Biochemist: The target is hemerythrin from Chromatiaceae: MSRLLTWRNEWCLGIGALDADHRALVEALIDISLRYCPQAAAPVAFPRGVPAPGTGAASGPRGLAEALTAFGDKARAHCRREEAFMRAIGYARRAEHEEQHIVLMAKFDTMVRECRARGILVFDDIGQEWVRDWLLGHIVGCDREFARVYFSLVGMESACG

The starting minibinder is: GVEFILFFNEGGKQFRKKANEKEVEEFIRKFKKPFVLDIKAKREKAKEAIKFLEELAKKYNVELEIISENEYFFLFAIKRK

Structure prediction before any mutation:
């Protein structure tokens, strides 16, 4: 099993609502990793294309592709909130950051489409590392560049906390 | 309790400032550029704080746009009409 992503305080932007979004995404990825990893899937997974016993709809968690789709929706909503924040404060590189979000989400959506097309039901170490690196690329790469500019301003005496 | 945090641009620089209700009202009344207010509060107290903000928005004719809402954080963009 790949090492699970854990939240690190150094990833905070200092914007409570957006930091909460980042934490929620990390927690959601941990949940998907634990739920769909090889160890979890072996005891309870149903083969693709085999009808579940009984009513199916009531029996268990969603398939991996559906869980990743929901995760992507959560990430997309977060990106929209970041963009709205950047627009409201007049962040000079907002357009560049929005382009990074477009590319970020396109890569994720492509991965989910491949997962669904191949009928992948198990979230193995390679898949977990891919999504982890994708998420950290956003938090540490794109968002940290924004926070680096912001931290230099927030370090002024008028900013506390 | 309720915490208010202002995020704003002045002189080409970005600022973050904790504020009380009086300071929030003064900022809305005087600050001419768009800015952001984060309200950190539990749901019951958040309703009161949001209503306070809505009343100020009417009083000073400013627009409110909710950017983000979760259990503890309510992020608003504020700008003059």

Structural biologist: All the structures and binding effects we discuss are computed predictions, not measurements.

Biochemist: Binder Q14 hydrogen-bonds to the target's I89 backbone and lies against I89, Y150 and L153. Binder F15 grazes target Y150, and V36 rests on target F85 and I89. How would you characterise binding with Q14→W, F15→L and V36→M?

Structural biologist: Greatly impaired, by prediction, so the start remains our working design. No reliable bound arrangement emerges. The larger side chains at 14 and 36 may crowd target I89, but no single mutation can be blamed.

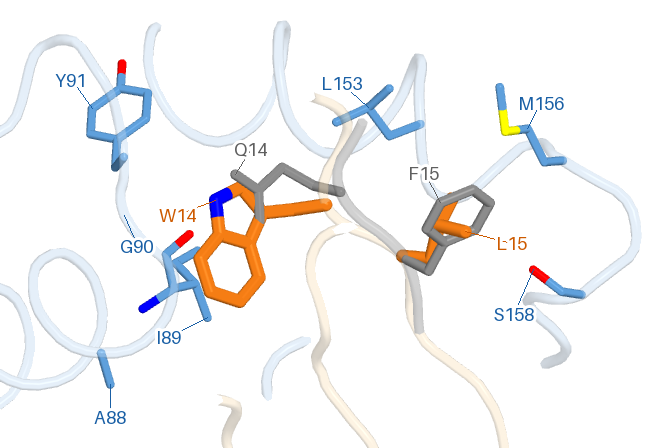
Q14→W and F15→L overlaid on the earlier pose, with old side chains gray, new ones orange, and target residues, including A88, I89 and L153, blue. The close-ups each come from a single predicted structure, whose polar contacts are dashed; the description keeps to bonds found in a majority of the models.

Biochemist: Binder F7, on the first strand, contacts target I15, F85 and Y150. Does F7→L, together with F15→I and V36→M, raise binding?

Structural biologist: It doesn't; predicted binding drops sharply, and the binder's placement is uncertain. Leucine may cover that nonpolar patch less well, or methionine may be too long for position 36.

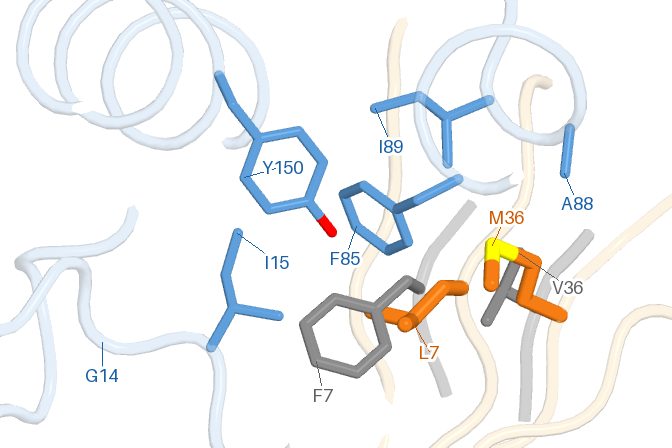
F7→L and V36→M near target I15, F85, I89 and Y150.

Biochemist: Binder S68 sits against target R81, while L6 has no consistent target contact. Should I expect L6→I with S68→E to leave binding intact, or change it?

Structural biologist: Expect a large change for the worse, with no dependable complex. Glutamate beside arginine sounds attractive, but perhaps only a small residue fits there. L6→I could also contribute.

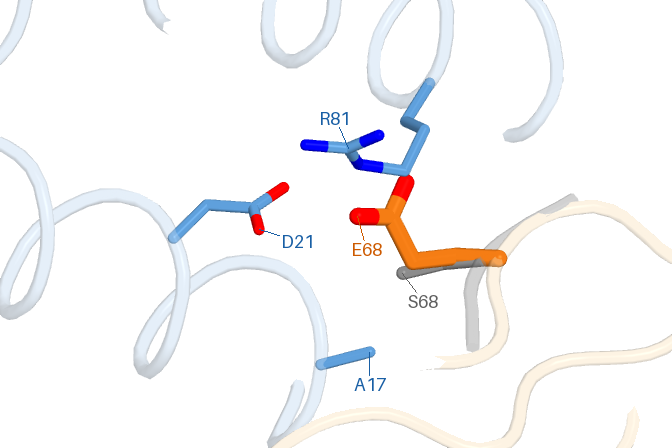
S68→E overlaid on the earlier pose, near target A17, D21 and R81.

Biochemist: Binder R16 hydrogen-bonds to the target's G14 backbone and touches its V154; binder K13 has no regular partner. Say we introduce K13→L, R16→V and S68→V. Gain, loss, or no real change?

Structural biologist: A heavy predicted loss, without a trustworthy pose. Valine's side chain cannot donate a hydrogen bond, which may matter at 16, though S68 changes too.

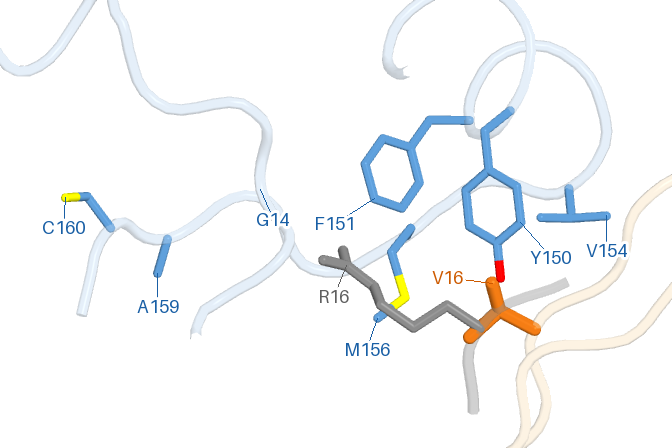
R16→V near target G14, F151 and V154.

Biochemist: Imagine only R16→K at that hydrogen-bonding position, plus I5→F, where the binder makes no steady contact. How would affinity compare?

Structural biologist: Predicted affinity is higher, and this becomes the working design. K16 keeps the bond to target G14 and touches F151 instead of V154, while binder Q14 stops resting on target I89. F5 stays off the interface. The shorter lysine may fit better, or phenylalanine may support the fold; I can't separate them.

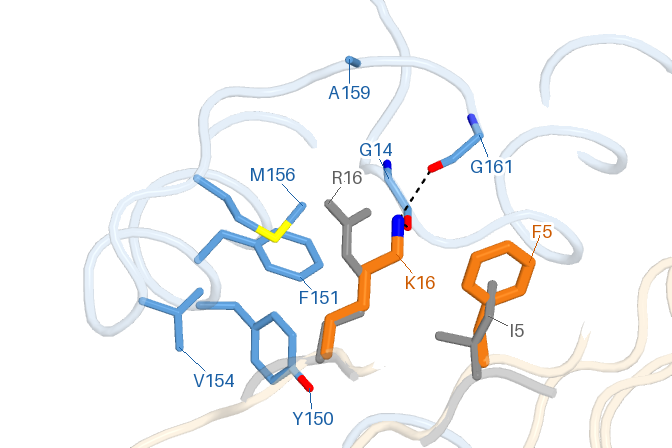
R16→K and I5→F, with target G14, F151 and V154.

Biochemist: Binder L75 touches target A17, and V36 still meets target F85 and I89. Does a design with V36→E and L75→A retain, exceed or fall short of the working design's binding?

Structural biologist: It is predicted to fall far short, and finds no convincing placement. Burying a charge against nonpolar residues is probably costly, and alanine may leave a gap.

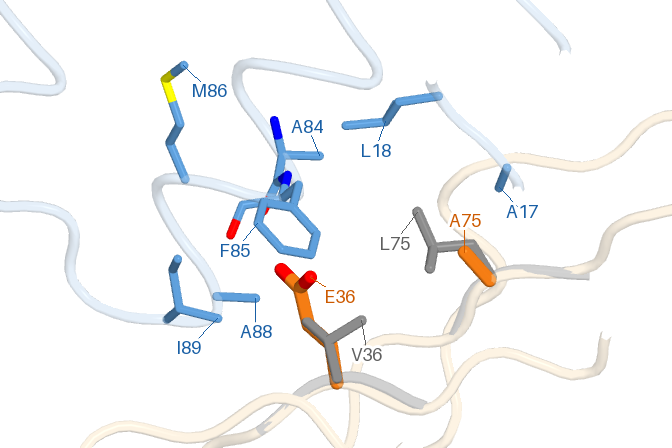
V36→E and L75→A overlaid on the earlier pose, near target A17, F85 and I89.

Biochemist: Binder F7 now nestles among target I15, F85, Y150 and F151, sharing F85 with binder V36. Characterise the outcome of F7→M with V36→I.

Structural biologist: Severely impaired binding in the prediction, with no clear docking position. Both mutations keep hydrophobic character, so I suspect shape: a lost ring, extra bulk at 36, or both.

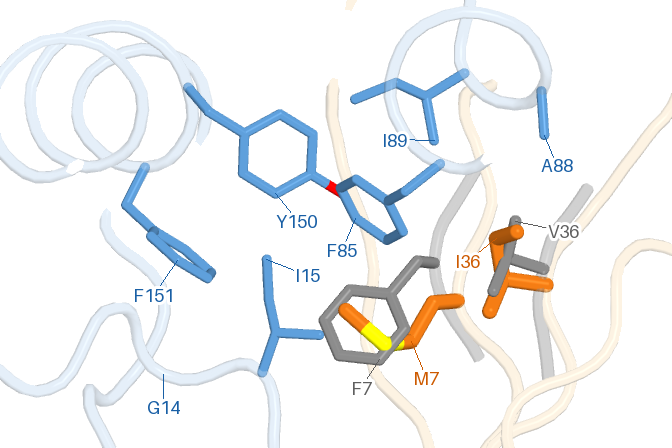
F7→M and V36→I near target I15, F85, I89 and Y150.

Biochemist: Binder N9 brushes target I89 and G90, I67 lies against target R81 and A84, and L75 meets target A17. Do N9→R, I67→D and L75→V raise binding?

Structural biologist: They don't; they lower computed binding greatly and leave the pose unresolved. Aspartate and valine both offer less nonpolar surface to the target's helices, a plausible cost, though the long arginine might also interfere.

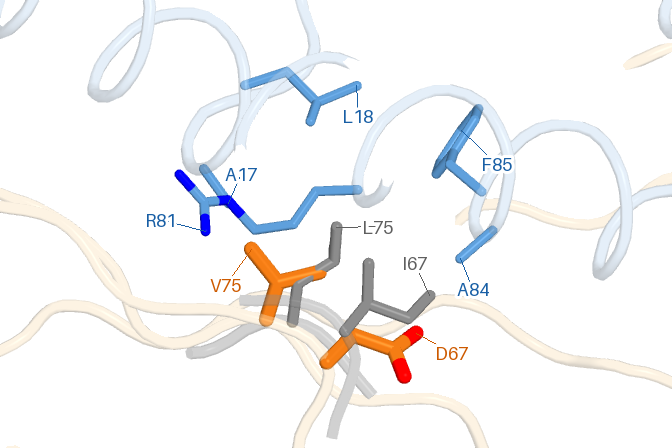
I67→D and L75→V overlaid on the earlier pose, near target A17, R81 and A84.

Biochemist: Binder Q14 now leans only on target Y150, part of the patch F7 covers. Would F7→M with Q14→Y leave binding intact, or change it?

Structural biologist: Leave it about intact, as modelled, so neither is carried forward. M7 keeps only target F85, but Y14 reaches target I89, Y91, Y150 and L153 and hydrogen-bonds to the A92 backbone. Binder N9 gains a bond to the target's I89 backbone. Meanwhile, binder D38 loses its bonds to the backbone of target G16 and A17, and binder F73 leaves target A20. Gains on one side seem to offset losses on the other.

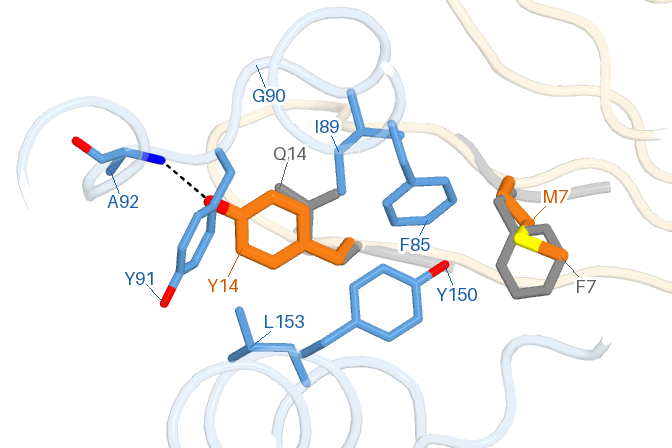
Q14→Y and F7→M near target F85, I89, Y91, A92 and Y150.

Biochemist: Neither binder I66, on the fourth strand, nor Y72, in a loop, consistently touches the target. Say we make I66→V and Y72→E. Gain, loss, or no real change?

Structural biologist: A predicted gain, and both join the working design. Neither new residue makes a steady target contact, so the contacts don't explain it.

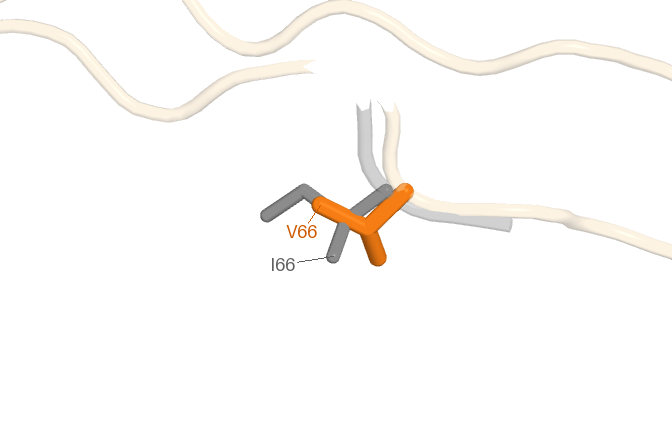
I66→V, with no target residue close enough to draw.

Biochemist: Binder E65 forms a salt bridge with target R87, and F7 covers target I15, F85 and Y150. Imagine changing only F7→Y and E65→Y. How would affinity compare?

Structural biologist: Expected affinity is much lower, with no reliable complex. Tyrosine at 65 cannot form the salt bridge, and at 7 it may bury an unpaired hydroxyl. Either could be responsible.

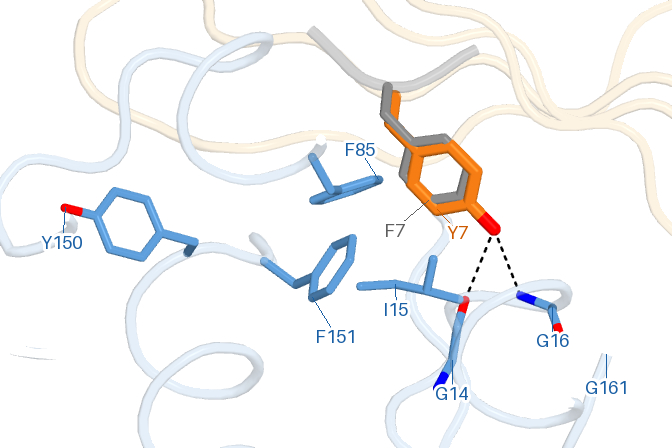
F7→Y near target I15, F85 and Y150.

Biochemist: Binder P34, in a loop, skims target A88, near where V36 meets target F85 and I89. Does P34→Y with V36→M retain, exceed or fall short of the working design's binding?

Structural biologist: It falls far short in the prediction, and its placement is doubtful. Each design enlarging 36 has fared badly, suggesting limited room, although other mutations always came along.

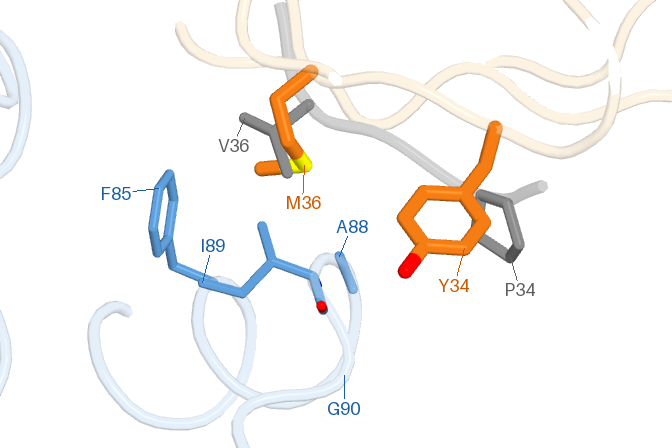
V36→M and P34→Y near target F85, A88 and I89.

Biochemist: Binder F35 grazes target A88, loop residue N70 lightly touches target A17, A20 and D21, and E65 pairs with target R87. Characterise F35→Q, E65→V and N70→R together.

Structural biologist: Strongly impaired predicted binding, without a credible pose. Losing the salt bridge is again a candidate, though glutamine might unsettle the fold and arginine might crowd the target's helix.

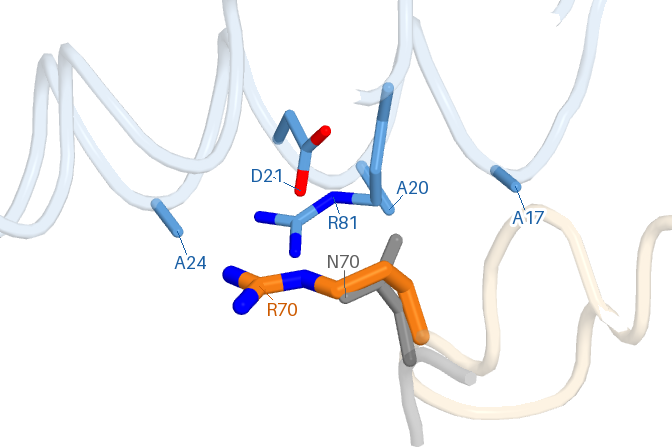
N70→R near target A17, A20 and D21.

Biochemist: Binder Q14 touches target Y150, V36 rests on target F85 and I89, and E26, on the binder's first helix, has no steady contact. Do Q14→M, E26→D and V36→A raise binding?

Structural biologist: They do, by prediction, and all enter the working design. M14 spans target I89 and Y150, A36 keeps target F85, and binder I67 now reaches F85 too. D26 stays off the interface. Alanine may let the sheet settle closer while methionine covers I89, but no mutation is isolated.

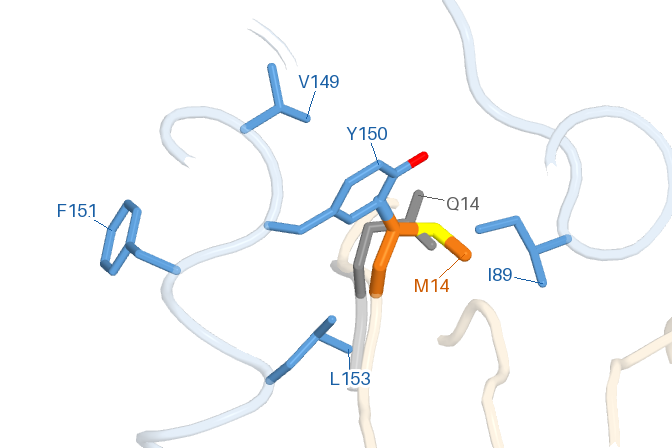
Q14→M near target I89, Y150 and L153.

Biochemist: Binder F5 has no regular target partner, and N9 only brushes target I89 and G90. Say we introduce F5→Y and N9→S. Gain, loss, or no real change?

Structural biologist: No real change is predicted, so the working design stands. S9 hydrogen-bonds to the target's I89 backbone, and M14 picks up target Y91. The new bond may simply replace one made with water.

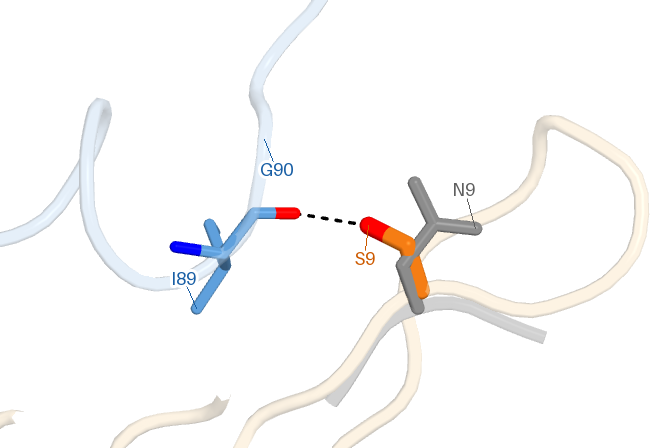
N9→S near target I89 and G90.

Biochemist: Binder I67 contacts target R81, A84 and F85, while F73 lies over target G16, A17 and A20. Imagine a design differing only by I67→E and F73→Y. How would affinity compare?

Structural biologist: Modelled affinity is far lower. The binder shifts, E67 only grazes target R81, and Y73 keeps target G16 and A17 but loses A20. Both acidic replacements at 67 appear in poor designs, suggesting that nonpolar packing matters more there than a charge opposite R81.

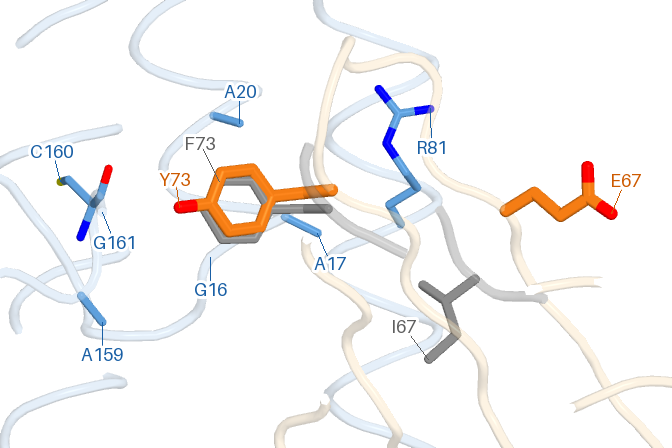
F73→Y and I67→E near target G16, A17, A20 and R81.

Biochemist: Binder K16 bonds to the target's G14 backbone and now touches its E157. Binder K17 has no steady contact, and F73 still covers target G16, A17 and A20. Do K16→Y, K17→Q and F73→V retain, exceed or fall short of the working design's binding?

Structural biologist: They are predicted to fall far short. Y16 lies along target M156 through A159, hydrogen-bonding to the E157 and S158 backbone, and Q17 brushes target M156. However, the bond to target G14 is gone, V73 misses target A20, and binder D38 loses its bond to target A17. Contacts near the target's tail apparently cannot replace those losses.

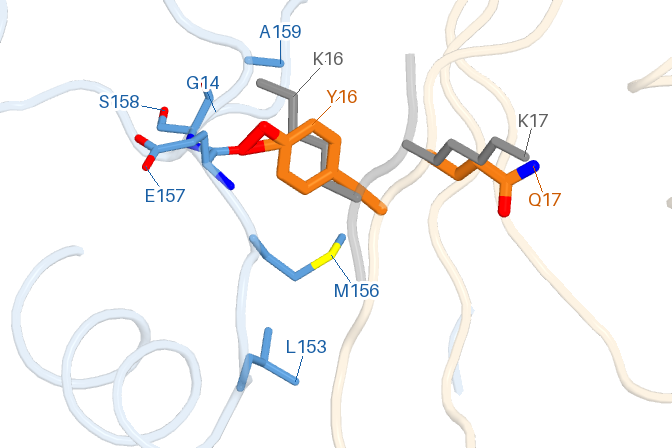
K16→Y and K17→Q near target G14, M156, E157 and S158.

Biochemist: Which design is best overall?

Structural biologist: The one carrying I5→F, Q14→M, R16→K, E26→D, V36→A, I66→V and Y72→E. Its predicted binding is far better than the start's, and its interface is confidently modelled: GVEFFLFFNEGGKMFKKKANEKEVEDFIRKFKKPFALDIKAKREKAKEAIKFLEELAKKYNVELEVISENEEFFLFAIKRK

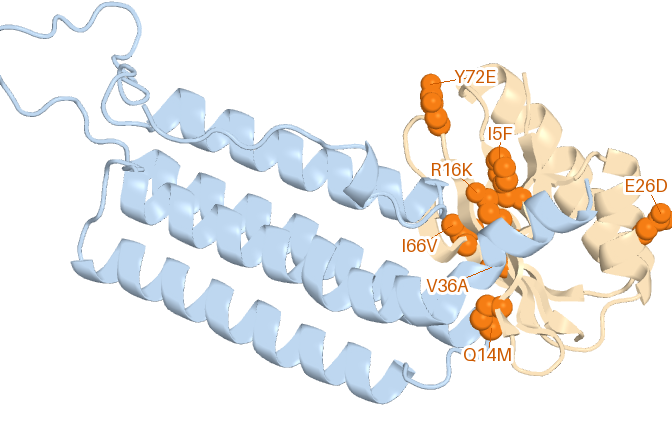
The final complex, with the target pale blue, the binder pale orange, and side chains differing from the start as orange spheres.

Biochemist: What does this target want from a binder?

Structural biologist: The predictions favor a sheet with a closely fitted nonpolar face around target F85: phenylalanine at binder position 7, a small residue such as alanine at 36, isoleucine at 67 and leucine at 75. On one flank, methionine at 14 suits target I89 and Y150; on the other, phenylalanine at 73 covers target G16, A17 and A20.

They also favor polar anchors: lysine at binder 16 for the target's G14 backbone, aspartate at 38 for its G16 and A17 backbone, a small serine at 68 beside its R81, and probably glutamate at 65 for its R87.

Because the mutations come in groups, each preference is an inference. Still, the predictions argue against bulk or charge at binder 36, acids at 67, smaller residues at 73 and 75, and trading the backbone bonds around target G14 to A17 for contacts with its tail.